# Shaping a nanobody against a Jeotgalibacillus protein

The surface this nanobody covers combines helices, strands and loops, with greasy and aromatic side chains lying among acidic ones. It belongs to an integron-associated effector binding protein domain-containing protein from Jeotgalibacillus. Every structure and outcome here is computed, and none is measured.

Target sequence: MSEKVQREFLFVGVMHEDTYDSLAEKVPLNAQNFMSRLDEIPAKMTAEAAFFEPAEEGKEKGTYFVGVLVEDKPEKLPDDMEFLTVNGLYGKTAGPITSISSLHQELAQWLKSRELSRDDDWIIECYHPAGDDEIVEIYLPVKD

Starting nanobody: EVQLVESGGGLVQAGGSLRLSCVASGIISIFNGMAWYRQPPGNERDWVATIVLSYTQYADSVKGRFTVSRDNAKNTLYLQMNSLEPEDTATYYCWDGGNKIWGQGTLVTVSS

Modelled complex:
């Protein structure tokens, strides 16, 4: 079910910039590398996360972030990791990760039906490990 | 290991539509990126579209006409191609970026 929410996120992760045609290879590599280093983060983690900068016509590279949602700011981090606070107004939906494409379509249609405008900020996905199925939450930045 | 099989190619008139499928034979991580490429006759293979999780991006030449999507439960990648033009004639290849594996390709011919 889709809804409009104001939310603050606390993330720890790594920012990347890669060409759009290389993302299919680079994103999984970078995610795997990051996930092998979770014991280096002195904070309680509640979800895996990824952000993607909205693509712009004529650009060859996109910026994205791979990380985890944390409960509190860690006191220390490795030099190549960063802590981010992200706060915004979003259209939100959630569901099984196996339905992620239809969830995005549902959310996009919901925004249109509510006449909410997309913001030019990051698209946020949070992945919650559940015993059987993984749940994804999708946050699309919107303007009020 | 993982194998990719494309299907759905064929002959179509300009302005028409086709939907390509790419079925993977193995377990694919949710972070695994997938892409479509195409090789026009006598030319090099060109990037068409990428999907990673729910993030999608397209080559400028196909934006607005092509849609990449993914059904993780079926290990299947799709390419919906609308408003086809003769310049879209090519062999279309599925690419698994995580495993670095190509499919064998499916031919799309767009006649005027």
């Amino acid at each position: 079910m889709s809804e409009k929410v104001q939310r603050e996120f606390l993330f720890v992760g790594v920012m990347h910039e890669d060409t759009y045609d290389s993302l299919a290879e680079k994103v999984p590599l970078n995610a795997q590398n990051f996930m092998s280093r979770l014991d280096e983060i002195p904070a309680k983690m509640t979800a895996e996360a990824a952000f993607f900068e909205p693509a712009e016509e004529g650009k060859e590279k996109g910026t994205y972030f791979v990380g985890v949602l944390v409960e509190d700011k860690p006191e220390k981090l490795p030099d190549d990791m960063e802590f981010l606070t992200v706060n915004g107004l979003y259209g939100k939906t959630a569901g099984p990760i196996t339905s992620i494409s239809s969830l995005h379509q549902e959310l996009a249609q919901w925004l249109k039906s509510r006449e909410l405008s997309r913001d030019d900020d990051w698209i946020i996905e949070c992945y919650h490990p559940a015993g059987d199925d993984e749940i994804v939450e999708i946050y699309l930045p919107v303007k009020d | 290991e993982v194998q990719l099989v494309e299907s759905g190619g064929g002959l179509v008139q300009a302005g028409g539509s086709l939907r390509l499928s790419c079925v993977a034979s193995g377990i694919i991580s949710i972070f695994n990126g997938m892409a479509w490429y195409r090789q026009p006759p006598g030319n090099e293979r060109d990037w068409v579209a990428t999907i990673v999780l729910s993030y999608t991006q397209y080559a400028d030449s196909v934006k607005g006409r092509f849609t990449v999507s993914r059904d993780n439960a079926k290990n299947t990648l799709y390419l919906q191609m609308n408003s086809l033009e003769p310049e879209d004639t090519a062999t279309y290849y599925c690419w698994d970026g995580g495993n670095k594996i190509w499919g064998q390709g499916t031919l799309v011919t767009v006649s005027s």

Numbering runs sequentially along each chain, with no antibody scheme. CDR1, CDR2 and CDR3 are the nanobody's binding loops. Each trial makes one substitution in the best design so far.

## Gly97→Ser

Problem: Is Gly97→Ser expected to weaken binding?

Solution: Yes, weaker binding is predicted. Gly97 in CDR3 only grazes target Ala24 and Glu25, yet the serine variant cannot be placed confidently. Space may be tight, and glycine stays.

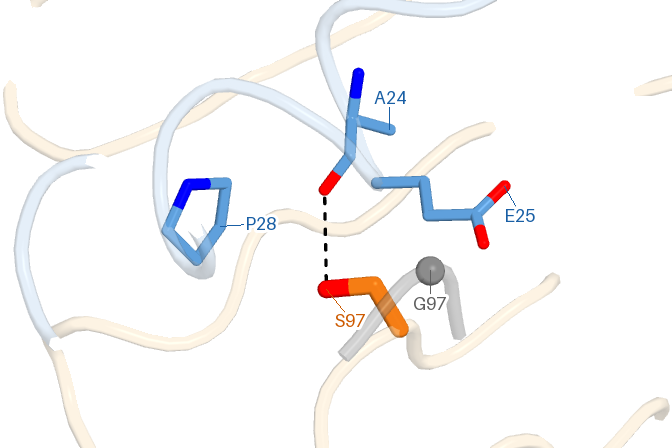
Gly97→Ser, with the old residue gray, the new one orange, and target Ala24, Glu25 and Pro28 blue. Here and below, any dashes link polar atoms that lie close in one sampled model; the discussion ignores those that don't recur across predictions.

## Leu53→Pro

Problem: Does Leu53→Pro make the modelled binder less effective?

Solution: Yes, it is predicted to be less effective. Leu53 in CDR2 rests against target Tyr127, while proline yields no reliable pose. Proline's ring may sacrifice that packing or distort the loop, so leucine stays.

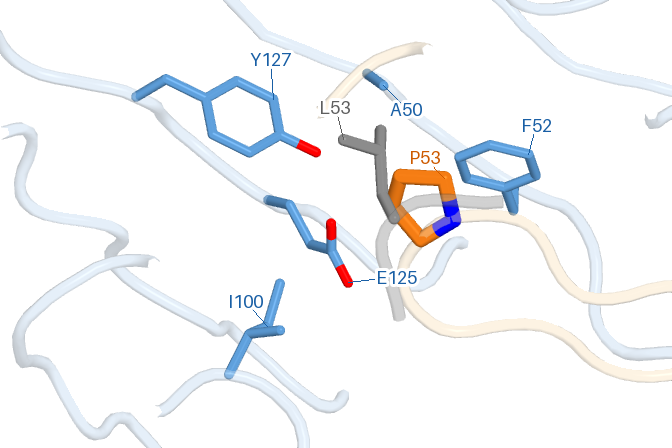
Leu53→Pro beside target Phe52, Ile100 and Tyr127.

## Gln57→Leu

Problem: Should Gln57→Leu be avoided?

Solution: Yes, predicted binding drops. Gln57 in CDR2 lies against target Tyr20, and leucine leaves the binding mode uncertain. Greasiness alone seems insufficient here, and the substitution is dropped.

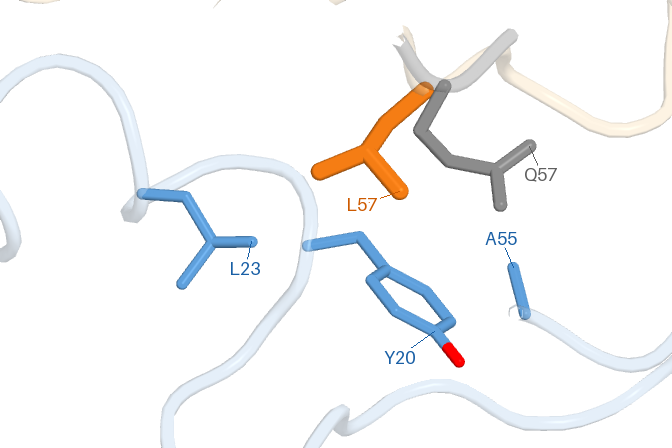
Gln57→Leu near target Tyr20, Leu23 and Ala55.

## Asn32→Gly

Problem: Would one expect Asn32→Gly to weaken binding?

Solution: No, comparable binding is expected. Either residue at this CDR1 position just brushes target Pro28, suggesting that the side chain contributes little. The best design so far keeps asparagine.

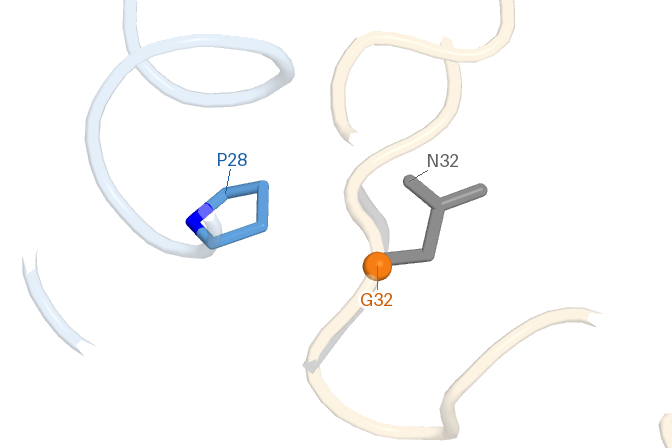
Asn32→Gly beside target Pro28.

## Gly33→Met

Problem: Does Gly33→Met make the modelled binder less effective?

Solution: Yes, predicted binding is weaker. Gly33 in CDR1 forms a backbone-to-backbone hydrogen bond with target Ala24, whereas methionine gives no dependable pose. Such a close approach probably leaves little room for a side chain. Glycine stays.

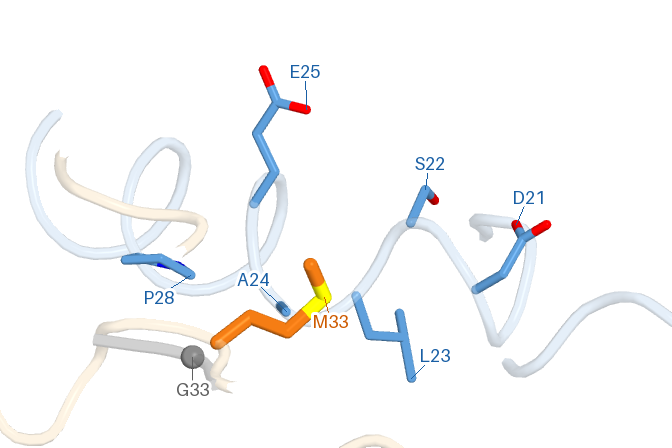
Gly33→Met laid onto the earlier pose, near target Leu23, Ala24 and Glu25.

## Lys100→Ala

Problem: Should Lys100→Ala be avoided?

Solution: Yes, computed binding falls. Lys100 in CDR3 lies against target Glu25 and forms a salt bridge with it. Alanine lacks both the reach and the positive charge, which may explain why its variant has no convincing placement. Lysine stays.

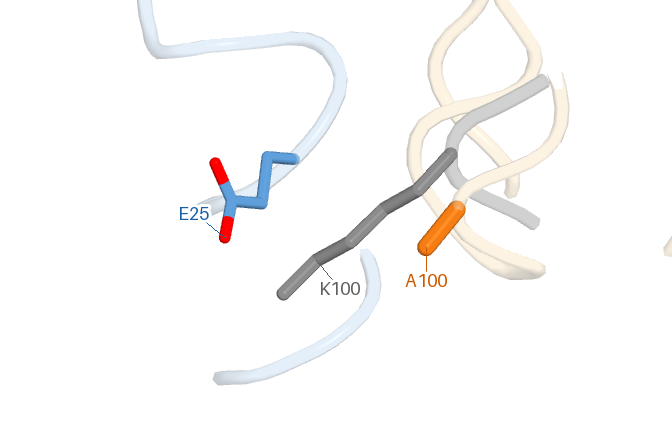
Lys100→Ala beside target Glu25.

## Gly33→Lys

Problem: Is the Gly33→Lys variant expected to bind less well than the best design so far?

Solution: Yes, weaker binding is predicted. Glycine's backbone bond to target Ala24 gives way to an uncertain pose. Despite the target's acidic residues nearby, lysine fares as methionine does, pointing to size as the obstacle. Glycine remains.

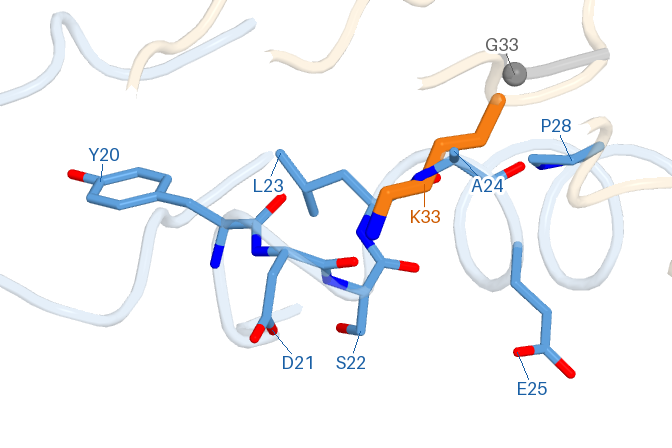
Gly33→Lys laid onto the earlier pose, near target Asp21, Ala24 and Glu25.

## Phe31→Val

Problem: Does Phe31→Val make the modelled binder less effective?

Solution: Yes, it is computed to bind less well. Phe31 in CDR1 contacts target Ala31, Glu48 and Tyr127, while valine produces no trustworthy complex. Its short branches probably cannot span that patch, so phenylalanine stays.

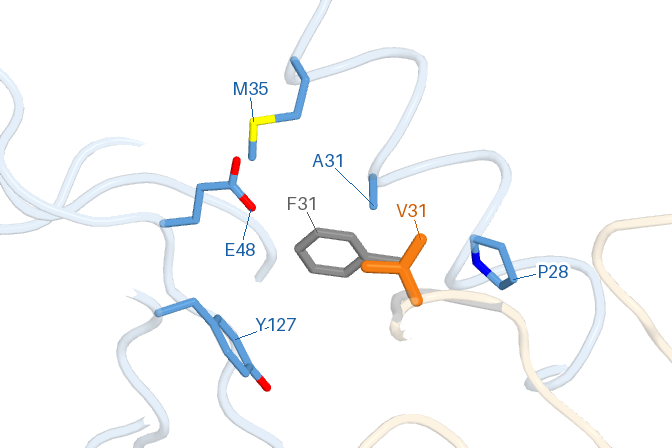
Phe31→Val among target Ala31, Glu48 and Tyr127.

## Val52→Leu

Problem: Should Val52→Leu be avoided?

Solution: Yes, predicted binding declines. Val52 in CDR2 nestles against Leu23 and Val27 on a target helix. With leucine the pose is unresolved, suggesting that this hydrophobic spot suits a more compact shape. Valine stays.

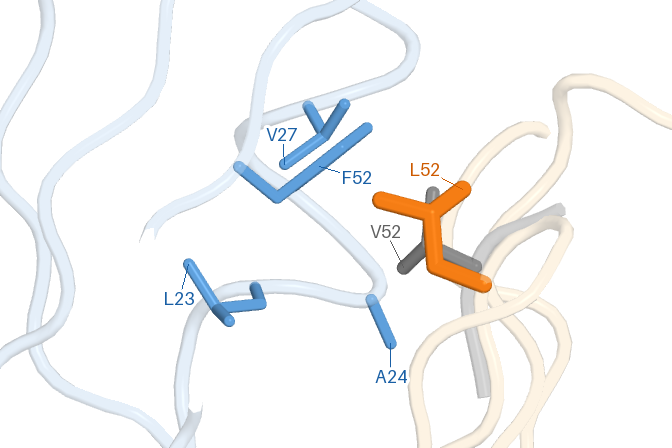
Val52→Leu near target Leu23, Val27 and Phe52.

## Gln57→Trp

Problem: Would one expect Gln57→Trp to weaken binding?

Solution: No, better binding is expected. Tryptophan keeps glutamine's contact with target Tyr20 and adds Leu23, Phe52 and Ala55. Its broad rings plausibly bridge a patch that glutamine and leucine cannot.

Nearby, binder Tyr55 trades packing against target Leu23 for Glu125 and gains a hydrogen bond to the backbone of target Ile123. Trp57 is carried forward.

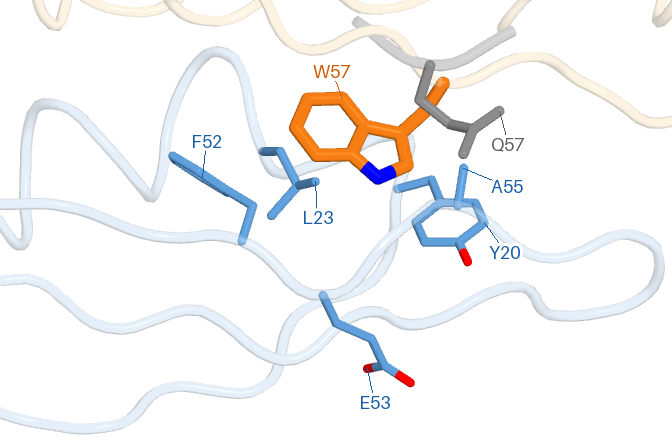
Gln57→Trp among target Tyr20, Leu23, Phe52 and Ala55.

## Gly33→Leu

Problem: Does Gly33→Leu make the modelled binder less effective?

Solution: Yes, it is predicted to be far less effective. Glycine still bonds to the backbone of target Ala24, and the leucine variant cannot be positioned reliably. Crowding would explain all three replacements tried here. Glycine stays.

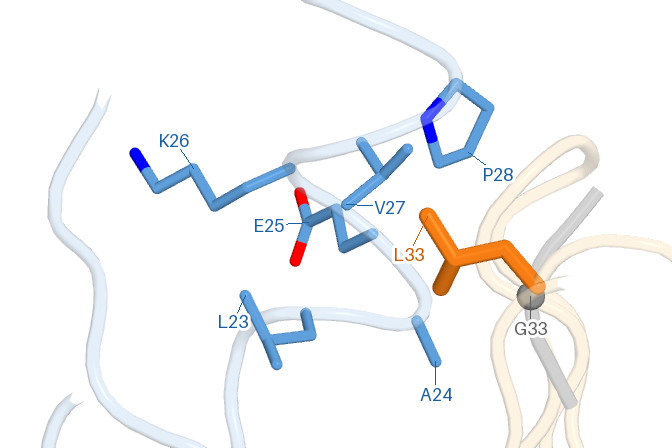
Gly33→Leu laid onto the earlier pose, near target Ala24, Val27 and Pro28.

## Gly97→Ile

Problem: Should Gly97→Ile be avoided?

Solution: Yes, predicted binding drops sharply. Where glycine skims target Ala24 and Glu25, isoleucine gives no credible pose. Like serine, it may crowd the helix or disfavor a backbone shape that glycine allows. It is discarded.

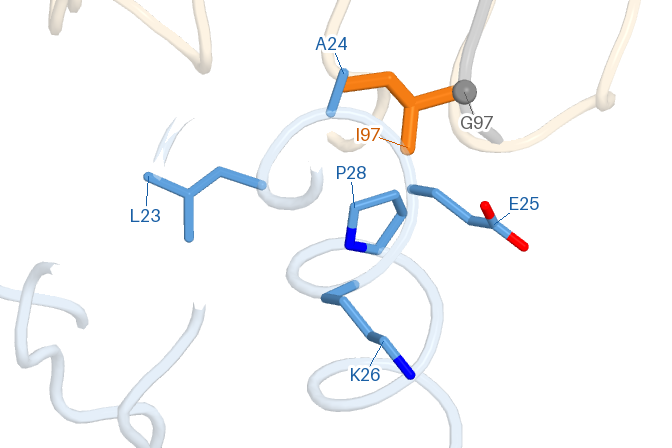
Gly97→Ile laid onto the earlier pose, near target Ala24, Glu25 and Pro28.

## Phe31→Ile

Problem: Is the Phe31→Ile variant expected to bind less well than the best design so far?

Solution: Yes, weaker binding is predicted. Phe31 now rests against target Ala31 and Tyr127, whereas isoleucine only brushes target Pro28 and Ala31. As with valine, a smaller branched side chain seems unable to match the ring's reach. Phenylalanine stays.

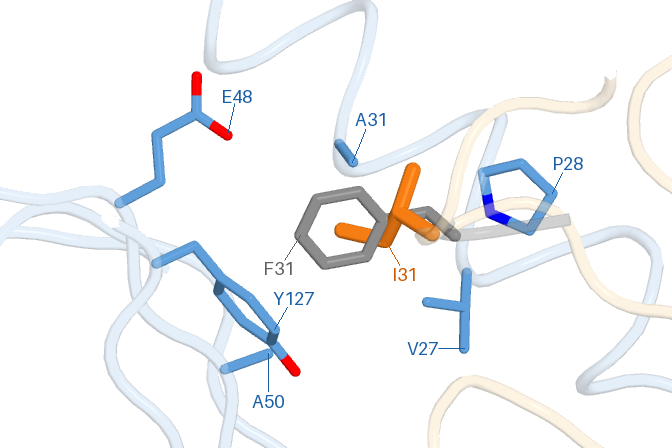
Phe31→Ile near target Pro28, Ala31 and Tyr127.

## Gly97→Ser with Trp57

Problem: With Trp57 in place, does Gly97→Ser make the modelled binder less effective?

Solution: Yes, it is predicted to be far less effective than the best design so far. Glycine's light touch on target Ala24 and Glu25 again gives way to an uncertain placement. Extra packing elsewhere apparently cannot compensate, and glycine remains.

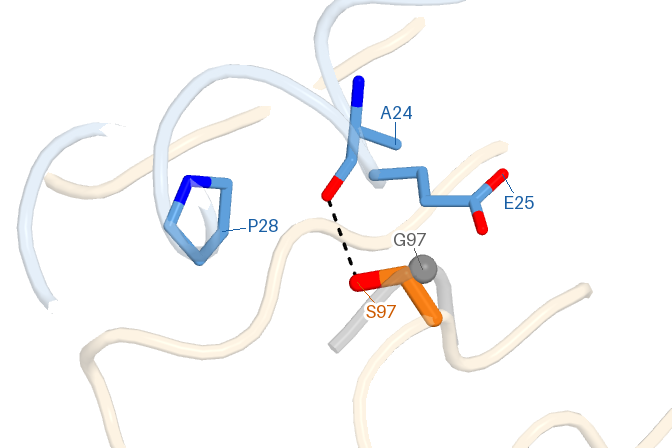
Gly97→Ser beside target Ala24, Glu25 and Pro28.

## Ser54→Gly

Problem: Should Ser54→Gly be avoided?

Solution: No, it boosts predicted binding. Ser54 in CDR2 sits against target Ile100 and His104 and hydrogen-bonds to His104 and Glu125. Glycine gives up that packing but bonds to the same two partners through its backbone.

Binder Tyr55 also gains hydrogen bonds to the backbones of target Ala50 and Glu125, and the backbone of binder Arg70 bonds to target Ser101. Removing the side chain may let the loop settle closer. Gly54 is carried forward.

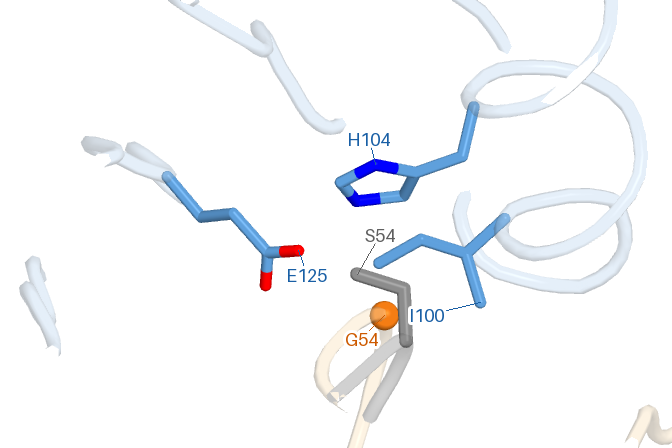
Ser54→Gly beside target Ile100, His104 and Glu125.

## Tyr55→Ile

Problem: Is Tyr55→Ile expected to weaken binding?

Solution: No, better binding is predicted. Tyr55 in CDR2 lies against target Phe52, Ile123 and Glu125 and hydrogen-bonds to the target's backbone. Isoleucine keeps only the packing with Phe52 and Glu125, and binder Gly54 loses both its hydrogen bonds.

In exchange, binder Trp57 renews its contact with target Ala55, and binder Asn72 bonds to the backbone of target Thr98. These contacts do not readily explain the gain, though a smaller hydrophobic side chain may fit the strands with less strain. Ile55 is carried forward.

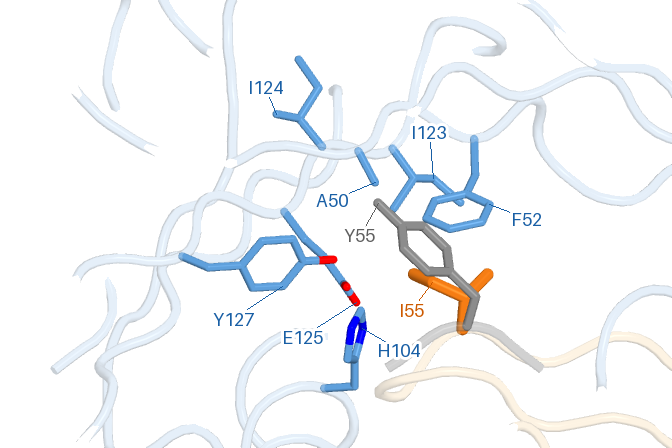
Tyr55→Ile near target Phe52, Ile123 and Glu125.

## Gly98→Leu

Problem: Does Gly98→Leu make the modelled binder less effective?

Solution: No, it is predicted to be more effective. Gly98 in CDR3 scarcely reaches target Ala24, while leucine settles against target Pro28 and Leu29. Unlike its neighbor at 97, this position appears to have room for a side chain that covers hydrophobic helix surface.

Binder Gly54 regains its backbone bond to target Glu125, while the bonds from binder Gly33 to target Ala24 and binder Asn72 to target Thr98 are lost. Leu98 is kept.

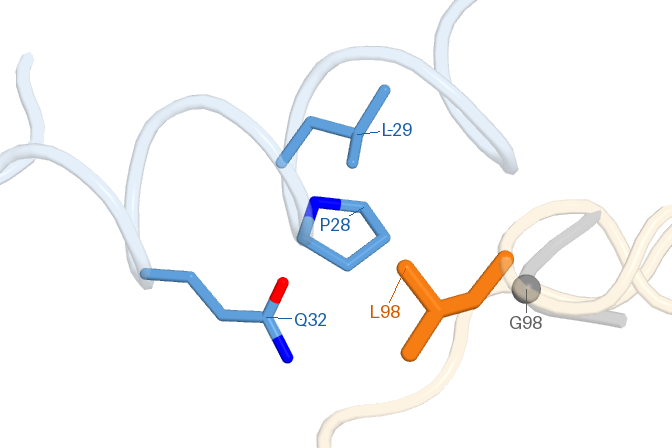
Gly98→Leu beside target Pro28, Leu29 and Gln32.

## What this target wants from a binder

The best design overall combines Ser54→Gly, Tyr55→Ile, Gln57→Trp and Gly98→Leu. It is predicted to bind far better than the starting nanobody, and its interface is modelled with confidence.

Final nanobody: EVQLVESGGGLVQAGGSLRLSCVASGIISIFNGMAWYRQPPGNERDWVATIVLGITWYADSVKGRFTVSRDNAKNTLYLQMNSLEPEDTATYYCWDGLNKIWGQGTLVTVSS

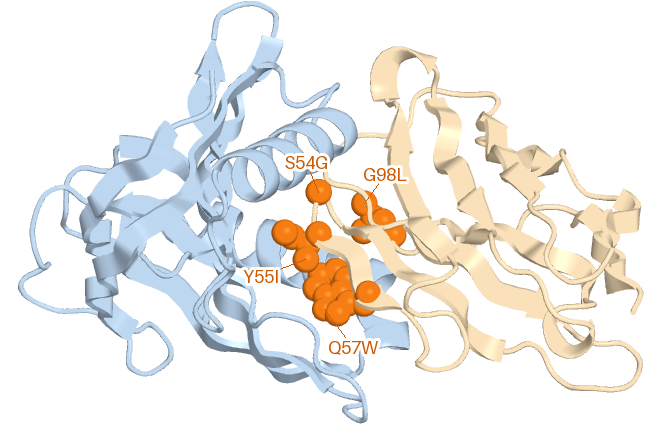
The final complex, with the target pale blue, the binder pale orange and the side chains that differ from the start as orange spheres.

The predictions favor hydrophobic side chains matched in shape to each patch. In CDR2, that means a broad aromatic at 57 across target Tyr20, Leu23, Phe52 and Ala55, a compact valine at 52, leucine at 53 against target Tyr127, and isoleucine at 55 against target Phe52. In the other loops they favor leucine at 98 over target Pro28 and Leu29, and phenylalanine at 31, which ends up against target Ile97 and Glu134.

They also favor a long, positively charged side chain at binder position 100 to meet target Glu25, and glycine at 54, whose backbone bonds to target His104 and Glu125 in the final model. The binder's framework residues Tyr37 and Trp47 add contacts around target Tyr20 and Asp21, though no trial tests them.

The predictions argue against adding side chains at binder positions 33 and 97, shrinking Phe31, enlarging Val52, placing proline at 53 or leucine at 57, and cutting Lys100 back to alanine.